The target is a protein from an Acidobacteriota bacterium that contains a histidine kinase dimerisation/phosphoacceptor domain. The binder is an antibody Fv.

Target: MNSLQNASTLTSHRSSNEEFGDLGSLFHRLNNELGIILSHAELLEVKAMDDISRSRASQVVSSVLDAMGTARSIRSRINQLTNRD

Starting design: VH: EVQLQESGPSLVKPSQTLSLTCSVTGDAMLFPYLSWIRKFPGNKLEYMGYILMLGVPYYHPSLKSRISITRDTSKNQHYLQLSSVTTEDTATYYCANIPKNYWGEGTLVTVSA VL: DIVLTQSPATLSVTPGDSVSLSCRASQSVFDNLHWYQQKSHESPRLLIKYIKRKVSGIPSRFSGSGSGTDFTLSINSVETEDFGMYFCQQSLGSRMTFGGGTKLEIK

A model of the two together, with the target as the first chain:
């Protein structure tokens, strides 16, 4: 179980640092949501009945992959800025 | 770091099936999606096909009757098969995750009697 | 079939020149037009997707423009590492065709 479930079980010591400390779980959730969008976009691509519809679905797939990459870069940059170098 | 490497025979006889493997190392969760591209003598490129993250392949229409693109996600490997080859299939074959610009080094396959 | 015609076939320039490479489609591909580079002894790489969307890590001197059937790759102030082959590629539907390429070479 992740730290958010454990925090919910214990419940009483939320703070503004906990909001920022939840960035890892927010990135995990964002990637999961992007994964759902990716799956449905690929299903639309598979089911498309014409080239234009298929190409639109393909562009959604490409954009979601870009978004996932951007999210990973943001997480990496935040980790770098918060880690001692 | 992510690395892609093509492997397979460098010489294939006409009428045989060309079989290539693309091995993905590094962050394997990134690569259920993969494309195959070949470069002919004379610097002409052909987009042979790709496989979706869902495992559905799409093929260039000129190859549709002879090509198979598959994968084994447990081994982080993708496979290209091209049946009934002729000398016109002589080319350098690449596997790639094109959106991330991860490319194999390419492997030259010569089709010759 | 969608045919992509690239011109010129060869473009000879001096480093520092700005250049434009043309790609013309035999029918509209809407925004499904992409640009690749291949230098000698290297694998291809994607430069620009969907006419003008630069892929991560591509230098700012590269840009794409156009619409429908007429597309341009522009290189502002060519650098020595830019010489090589440039290909356009369309992705409308299941037809995935490359243009014949433009060779960018030193004058």
């Amino acid at each position: 179980m992740n730290s958010l479930q454990n925090a919910s079980t214990l419940t009483s010591h939320r703070s503004s640092n906990e909001e920022f400390g939840d960035l890892g779980s927010l990135f995990h959730r964002l990637n999961n949501e992007l994964g759902i969008i990716l799956s449905h976009a690929e299903l639309l691509e598979v089911k498309a009945m014409d080239d234009i519809s298929r190409s639109r679905a393909s562009q959604v797939v490409s954009s979601v992959l870009d978004a996932m990459g951007t999210a990973r870069s943001i997480r990496s940059r935040i980790n770098q800025l918060t880690n001692r170098d | 770091e992510v690395q892609l490497q093509e492997s397979g025979p460098s010489l294939v006889k006409p009428s045989q099936t060309l079989s290539l493997t693309c091995s993905v190392t590094g962050d394997a969760m990134l690569f259920p999606y993969l494309s195959w591209i070949r470069k002919f003598p004379g610097n002409k490129l052909e987009y042979m096909g790709y496989i979706l993250m869902l495992g559905v392949p799409y093929y260039h229409p000129s190859l549709k009757s002879r090509i198979s693109i598959t994968r084994d996600t447990s081994k982080n490997q993708h496979y290209l098969q091209l049946s009934s080859v002729t000398t016109e299939d002589t080319a350098t074959y690449y596997c790639a995750n094109i959106p991330k610009n991860y490319w194999g080094e390419g492997t030259l396959v010569t089709v010759s009697a | 079939d969608i045919v992509l015609t690239q011109s010129p076939a060869t473009l000879s320039v001096t480093p520092g020149d700005s250049v434009s490479l043309s790609c013309r489609a035999s029918q509209s591909v809407f925004d499904n037009l992409h640009w690749y580079q291949q230098k000698s002894h290297e694998s291809p790489r994607l430069l620009i997707k969907y006419i003008k969307r630069k892929v991560s890590g591509i230098p700012s001197r590269f840009s794409g423009s156009g619409s429908g059937t007429d597309f341009t790759l522009s290189i502002n102030s060519v650098e020595t590492e830019d010489f090589g082959m440039y290909f356009c590629q369309q992705s409308l539907g299941s037809r995935m065709t490359f243009g014949g390429g433009t060779k960018l070479e030193i004058k």

Every structure and binding effect here comes from computation, not measurement. Numbering is sequential along each chain. Binder residues are marked VH or VL, and unmarked residues are the target's.

The starting design lies across a helical surface. VH CDR-H2 covers Leu38 to Val46, CDR-H3 reaches Leu65, and VH Asp27 pairs with Arg72. VL runs from Asp51 to Asp66. Each mutant is built on, and compared with, the best design so far, called the template.

## Mutant 1

VL Arg53 hydrogen-bonds to Ser63 and forms a salt bridge with Asp66, while VL Leu92 rests on Asp51. Do VL Arg53Phe and Leu92Met reduce predicted affinity?

Prediction: Yes, sharply. No reliable binding pose emerges. Phenylalanine can make neither of arginine's polar bonds, a plausible cost, though the second swap may contribute.

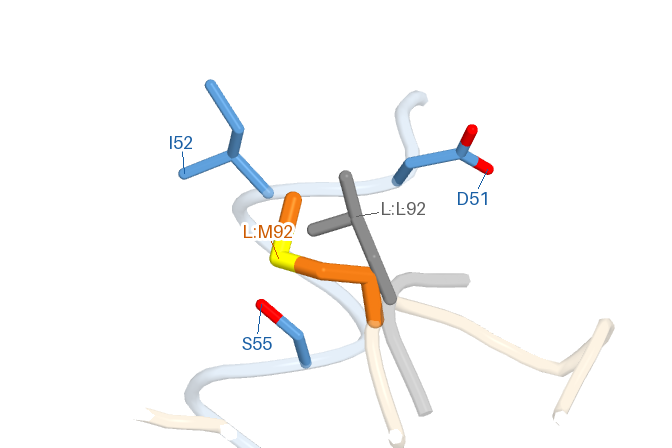
VL Leu92Met, overlaid on the template's pose near Asp51, Ile52 and Ser55, with the old side chain gray, the new one orange and target residues blue. Here and below, any dashes link polar atoms that lie close in one sampled model; the text follows the consensus of the predictions, so the two can differ.

## Mutant 2

VH Val56 contacts Val46. VL Phe30 lies against Ile52, VL Leu92 against Asp51, and VL Gly93 grazes Asp51, Arg54 and Ser55. How would VH Val56Phe with VL Phe30Asp, Leu92Glu and Gly93Asp fare?

Prediction: Likely far worse than the template, with no dependable pose. Three new carboxylates near Asp51 probably repel it and suit the hydrophobic Ile52 poorly.

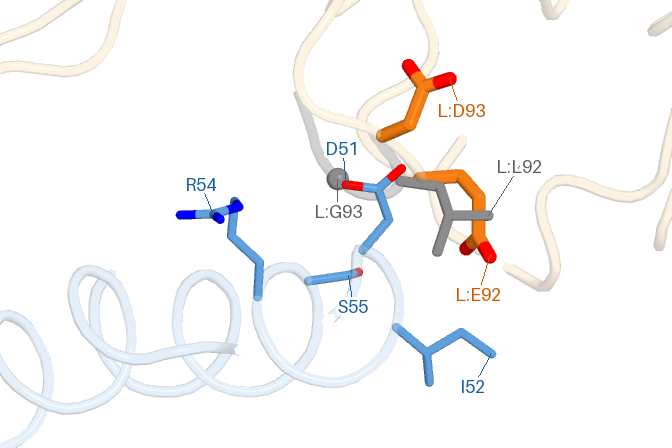
VL Leu92Glu and Gly93Asp beside Asp51, Ile52, Arg54 and Ser55.

## Mutant 3

VH Leu54 touches Glu42 and Leu43, its backbone bonding to Glu42. VL Tyr50 lies on Gln59, and VL Arg53 bonds to Ser63 and Asp66. Is there any benefit from VH Leu54Gln with VL Tyr50Phe and Arg53Trp?

Prediction: None. They are a heavy liability, leaving the pose uncertain. VH becomes more polar beside a leucine while VL loses a hydroxyl and a charge, and any of these could matter.

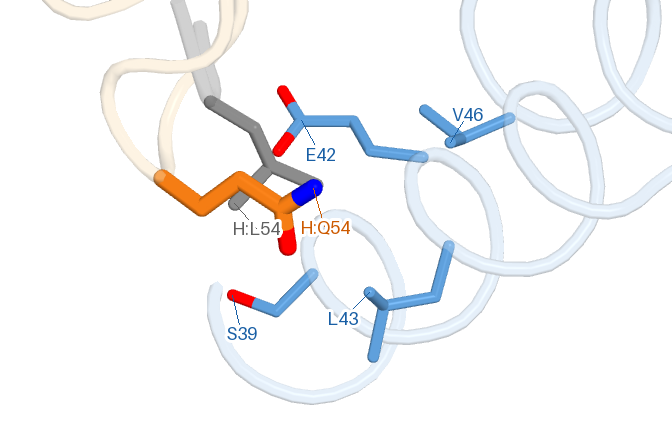
VH Leu54Gln with Ser39, Glu42, Leu43 and Val46.

## Mutant 4

VH Leu54Phe enlarges the side chain on Glu42 and Leu43, and VL Tyr50Asp replaces the ring on Gln59. True or false: this mutant would outperform the template.

Prediction: False, it would underperform badly. No convincing complex forms. A short, charged aspartate probably cannot cover the surface that tyrosine does.

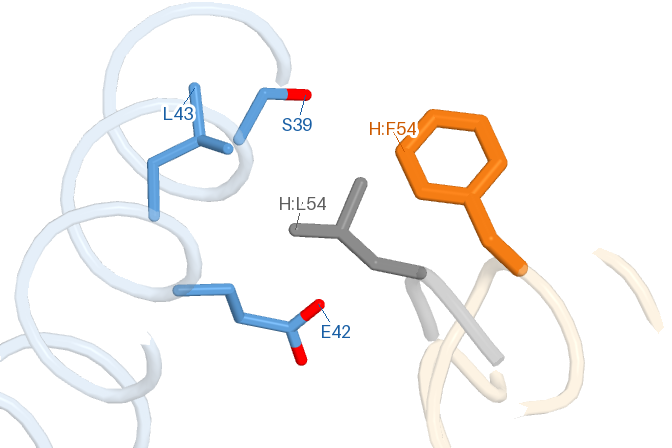
VH Leu54Phe, overlaid on the template's pose by Ser39, Glu42 and Leu43.

## Mutant 5

VL Asn32 just brushes Ser55, and VL Ser94 brushes Asp51 and Arg54. Is binding expected to be tighter or looser after VL Asn32Gln and Ser94Asp?

Prediction: Much looser, without a trustworthy pose. Such faint contacts hardly explain the drop, although a new acid near Asp51 may be unwelcome.

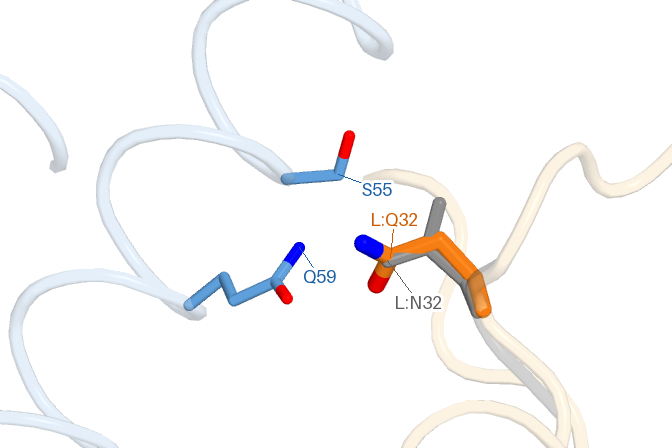
VL Asn32Gln, overlaid on the template's pose near Ser55 and Gln59.

## Mutant 6

VH Pro32 has no lasting target contact, and VH Leu52 sits against Glu42. Do VH Pro32Gly and Leu52Ile reduce predicted affinity?

Prediction: No, they raise it, and this becomes the template. VH Ile52 still meets Glu42, VH Gly32 makes no steady contact, and VL Leu92 gains packing on the target's Ile52. A more flexible CDR-H1 or the differently branched side chain may let the Fv settle better.

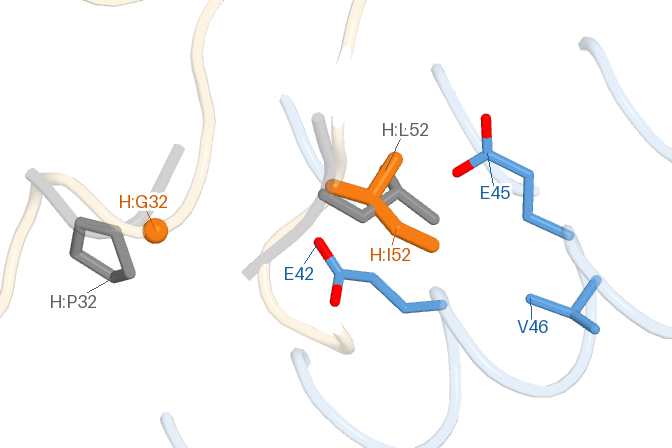
VH Leu52Ile and Pro32Gly with Glu42, Glu45 and Val46.

## Mutant 7

VH Leu54 still meets Glu42 and Leu43, and VL Tyr50 covers Gln59. Were the binder to carry VH Leu54Phe and VL Tyr50Gly, how would it fare?

Prediction: Likely far worse, with no settled pose. Glycine presumably leaves a gap over Gln59. As in mutant 4, though, the VH swap could share the blame.

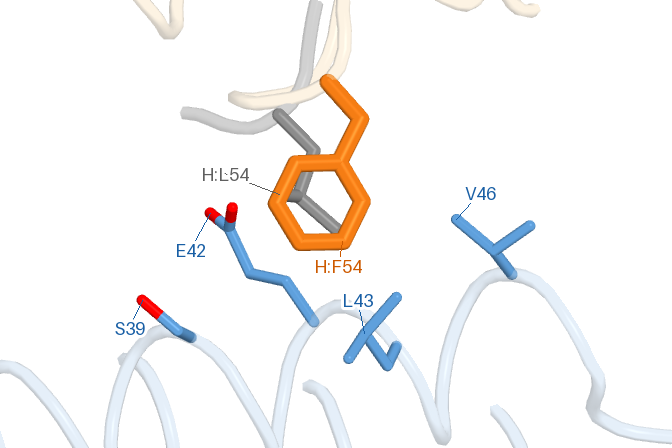
VH Leu54Phe, overlaid on the template's pose by Ser39, Glu42, Leu43 and Val46.

## Mutant 8

VH Met53 touches Leu38 and Glu42, VH Leu54 touches Glu42 and Leu43, and both backbones hydrogen-bond to Glu42. Any benefit from VH Met53Pro and Leu54Asp?

Prediction: None, and the cost is severe. The pose becomes unreliable. Proline has no backbone NH to offer Glu42, and aspartate likely repels that same glutamate.

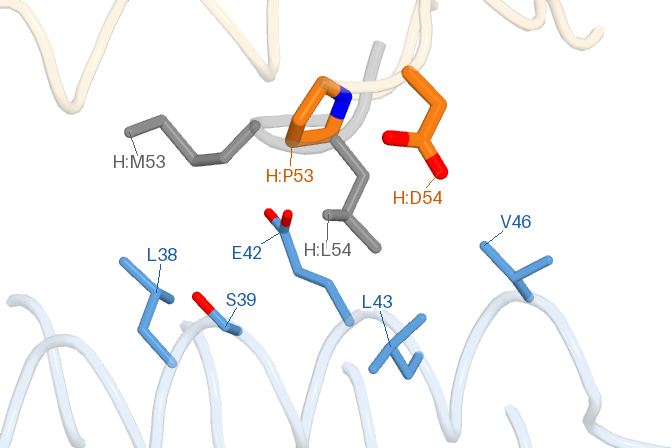
VH Met53Pro and Leu54Asp, overlaid on the template's pose along Leu38, Ser39, Glu42 and Leu43.

## Mutant 9

VL Tyr50 rests on Gln59, and the backbone of VL Ser91 bonds to Ser55. True or false: VL Tyr50Asp with Ser91Gln would beat the template.

Prediction: False, it would fall far short and lack a credible pose. Losing the ring is again a suspect, and the longer glutamine may crowd the helix.

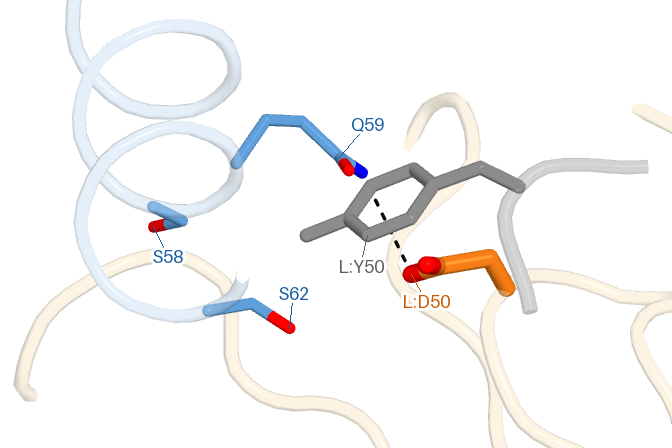
VL Tyr50Asp facing Ser58, Gln59 and Ser62.

## Mutant 10

In the template, VH Met53 meets Leu38 and Glu42, VH Tyr58 lies on Arg54, and VL Tyr50 on Gln59. Tighter or looser after VH Met53Lys, VH Tyr58Ala and VL Tyr50Ser?

Prediction: Far looser, with no clear docking position. Removing two rings probably strips away much packing, and lysine brings a charge beside the nonpolar Leu38.

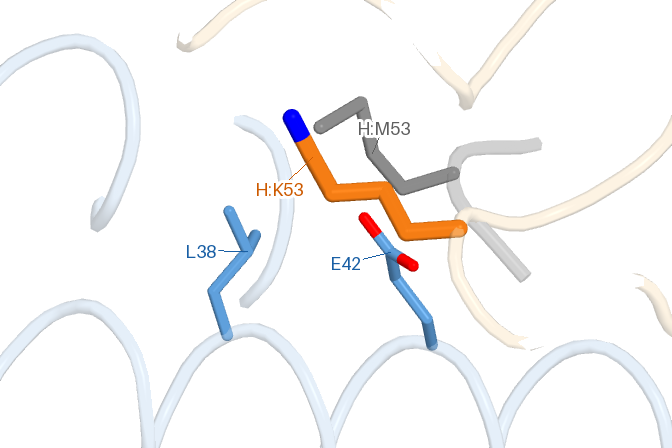
VH Met53Lys next to Leu38 and Glu42.

## Mutant 11

VL Asn32 grazes Ser55, to which the backbone of VL Gly93 bonds. VL Lys49, in the framework, bonds to Ser62 and pairs with Asp66. Do VL Asn32Tyr, Lys49Gln and Gly93Thr reduce predicted affinity?

Prediction: Yes, greatly, and the pose is left in doubt. Neutral glutamine cannot keep the salt bridge, and both larger residues may crowd Ser55.

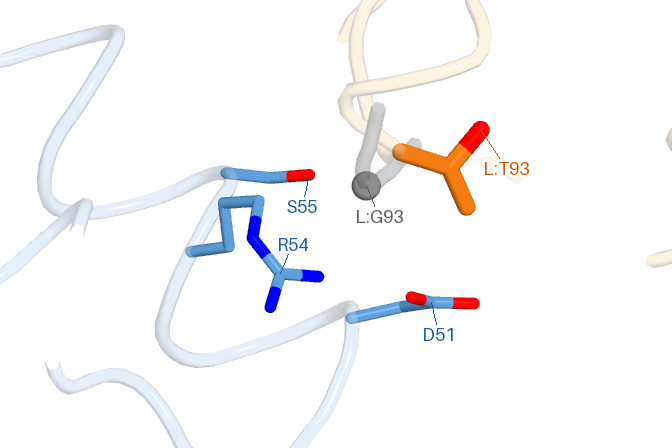
VL Gly93Thr, overlaid on the template's pose near Asp51, Arg54 and Ser55.

## Mutant 12

VH Met53Tyr puts a ring at the position touching Leu38 and Glu42. VL Lys49Arg alters the partner of Ser62 and Asp66. How would the pair fare against the template?

Prediction: Likely far worse, yielding no dependable complex. The positive charge survives, so bulk or shape at either position is the likelier problem.

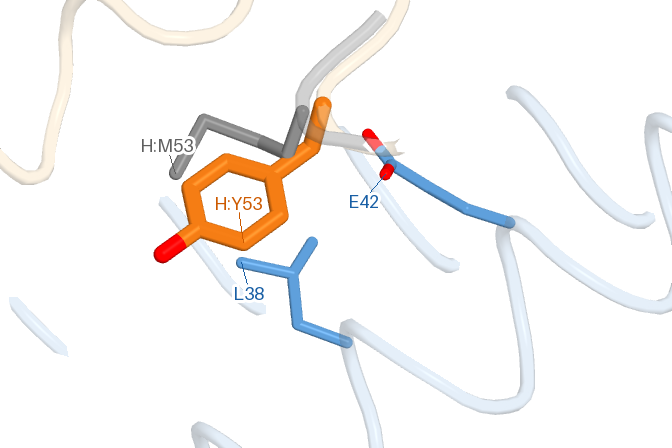
VH Met53Tyr, overlaid on the template's pose beside Leu38 and Glu42.

## Mutant 13

VH Leu54 contacts Glu42 and Leu43, while VL Phe30 covers Ile52. Any benefit from VH Leu54Phe with VL Phe30Asn?

Prediction: None. They are a liability, though a milder one. VH Phe54 keeps leucine's contacts, but VL Asn30 scarcely reaches Ile52, suggesting that lost hydrophobic packing is the cost. Since VH Phe54 can be accommodated here, suspicion in mutants 4 and 7 shifts toward the loss of VL Tyr50.

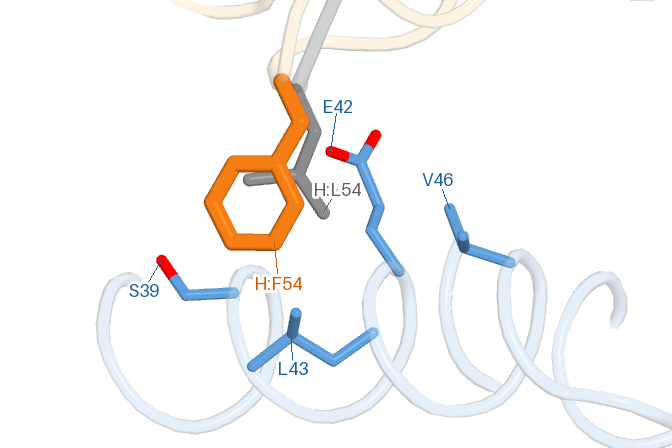
VH Leu54Phe among Ser39, Glu42, Leu43 and Val46.

## Mutant 14

VH Tyr33 brushes Glu42 and VL Ser94 brushes Arg54, while VL Phe30 and Tyr50 cover Ile52 and Gln59 respectively. True or false: VH Tyr33Phe with VL Phe30Leu, Tyr50Leu and Ser94Ile would outperform the template.

Prediction: False, it would trail by a wide margin, with no secure pose. Hydrophobicity alone may not replace VL Tyr50 on this polar patch, although four swaps blur the cause.

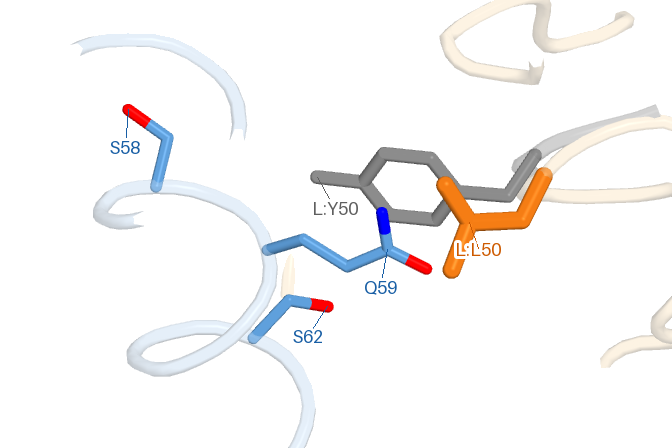
VL Tyr50Leu, overlaid on the template's pose at Ser58, Gln59 and Ser62.

## Mutant 15

VH Tyr33 grazes Glu42, VH Val56 meets Val46, VH Pro99 meets Leu65, and VL Phe30 meets Ile52. Tighter or looser after VH Tyr33Arg, Val56Glu and Pro99Leu with VL Phe30Leu?

Prediction: Tighter, and all four carry forward. The pose shifts. VH Arg33 forms a salt bridge with Glu45 and a backbone-mediated hydrogen bond with Glu42, while VH Glu56 pairs with Lys47. VH Leu99 spans Ser62 and Leu65, and VL Leu30 spans Asp51 and Ile52.

Nearby, VH Tyr50 trades its Glu45 bond for packing on Val46, VH Leu54 leaves Glu42 for Ser39, and VH Ile52 reaches Leu43. Matched charges and broader packing probably outweigh the losses, but no single swap can be credited.

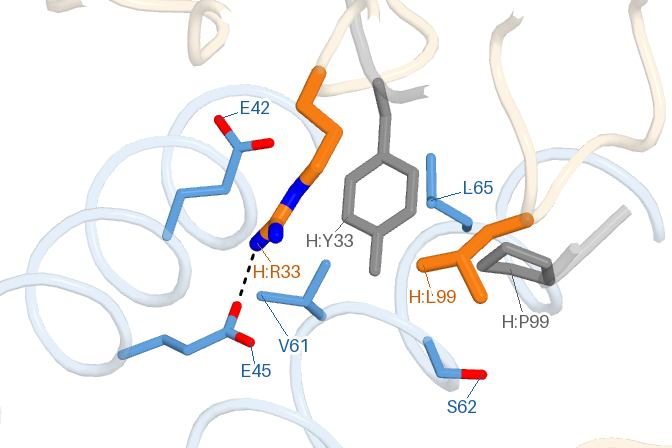
VH Tyr33Arg and Pro99Leu with Glu42, Glu45, Val61, Ser62 and Leu65.

## Mutant 16

VH Met53 now packs against Leu38 and bonds to Glu42 through its backbone. VH Ile98 has no steady contact, and VL Ser91 skims Ser58. Do VH Met53Ala, VH Ile98Thr and VL Ser91Asn reduce predicted affinity?

Prediction: No, they raise it, giving a new template. VH Ala53 keeps the backbone bond, suggesting that a long side chain is unnecessary, and VH Thr98 stays off the target. VL Asn91 and Asn32 both gain hydrogen bonds to Ser58, and VL Leu30 reaches Ser55.

VL Leu92 exchanges a backbone bond to Arg54 for packing. VH Ile52 loses Leu43, and VL Arg53 loses a bond to Gln59. The new bonds around Ser58 plausibly tip the balance.

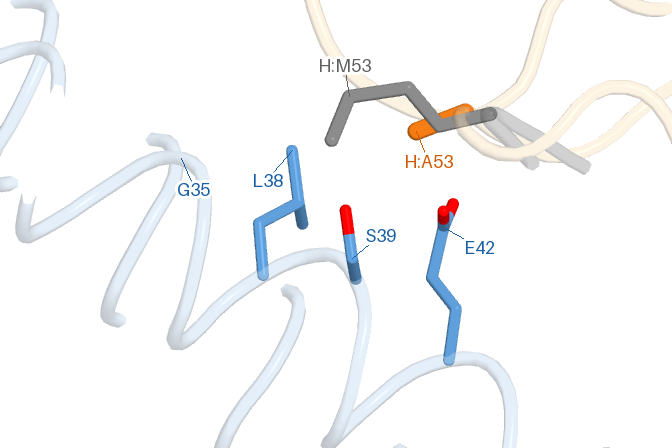
VH Met53Ala near Gly35, Leu38, Ser39 and Glu42.

## Mutant 17

VH Lys100 lies along Leu65, and VL Met96 makes no persistent target contact. Were the binder to carry VH Lys100Arg and VL Met96Phe, how would it fare?

Prediction: Likely better, so both are kept. VH Arg100 retains Leu65 and adds packing and a salt bridge with Asp66, probably thanks to its longer reach. VL Phe96 stays off the target, so any contribution would be indirect. VH Glu56 loses its bridge to Lys47.

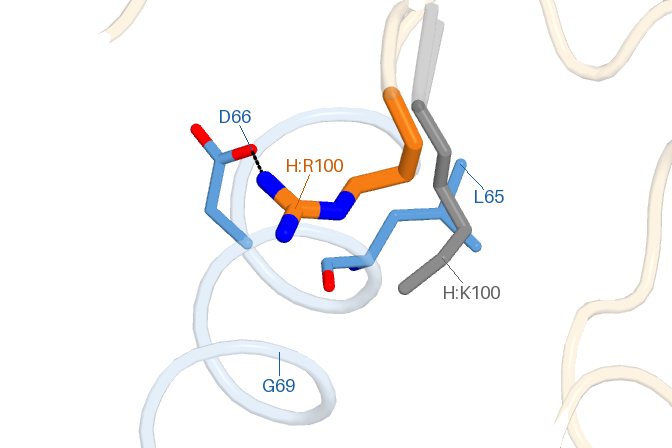
VH Lys100Arg with Leu65, Asp66 and Gly69.

## Mutant 18

Neither VH Ala28 nor VL Lys52 touches the target consistently. Any benefit from VH Ala28Ser and VL Lys52Ser?

Prediction: No real benefit or harm, so the template stays. Neither serine makes a steady contact, which probably explains the tie.

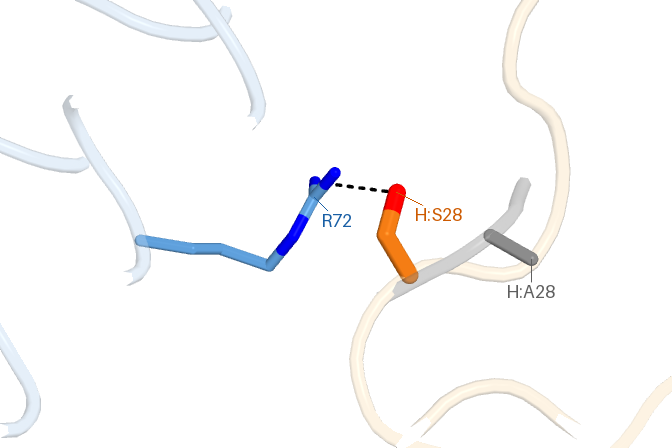
VH Ala28Ser with Arg72.

## What the target wants

The best design is mutant 17, which also carries the swaps of mutants 6, 15 and 16. It is predicted to bind far better than the start, with a confidently modelled interface.

Final design: VH: EVQLQESGPSLVKPSQTLSLTCSVTGDAMLFGRLSWIRKFPGNKLEYMGYIIALGEPYYHPSLKSRISITRDTSKNQHYLQLSSVTTEDTATYYCANTLRNYWGEGTLVTVSA VL: DIVLTQSPATLSVTPGDSVSLSCRASQSVLDNLHWYQQKSHESPRLLIKYIKRKVSGIPSRFSGSGSGTDFTLSINSVETEDFGMYFCQQNLGSRFTFGGGTKLEIK

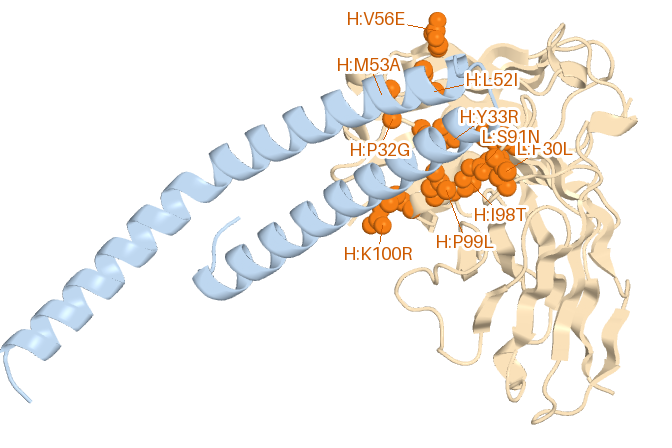
The final complex, with the target pale blue, the binder pale orange and side chains that differ from the start as orange spheres.

The predictions favor positive charges facing the target's acids: VH Arg33 at Glu42 and Glu45, and VH Arg100 with VL Lys49 at Asp66. They also favor a small residue at VH 53 whose backbone can bond to Glu42.

Nonpolar side chains suit the hydrophobic patches. VH Leu54 covers Leu43, VH Tyr58 covers Val46, and VH Leu30, Phe31 and Leu99 share Leu65 and Met68. VL Leu30 and Leu92 pack along the stretch from Asp51 to Ser55.

The polar middle appears to want hydrogen-bond partners: VL Asn32, Asn91 and Tyr50 around Ser58, and VL Asp31 at Gln59. VL Tyr50 also packs against Ser58, Gln59 and Ser62, and every mutant replacing it is predicted to fare far worse.

The predictions argue against new acids near Glu42 or Asp51, polar residues at VL 30, proline or bulk at VH 53, and replacing VL Lys49 or Arg53, though the latter makes no notable final contact. Because every mutant combines swaps, these preferences remain inferences.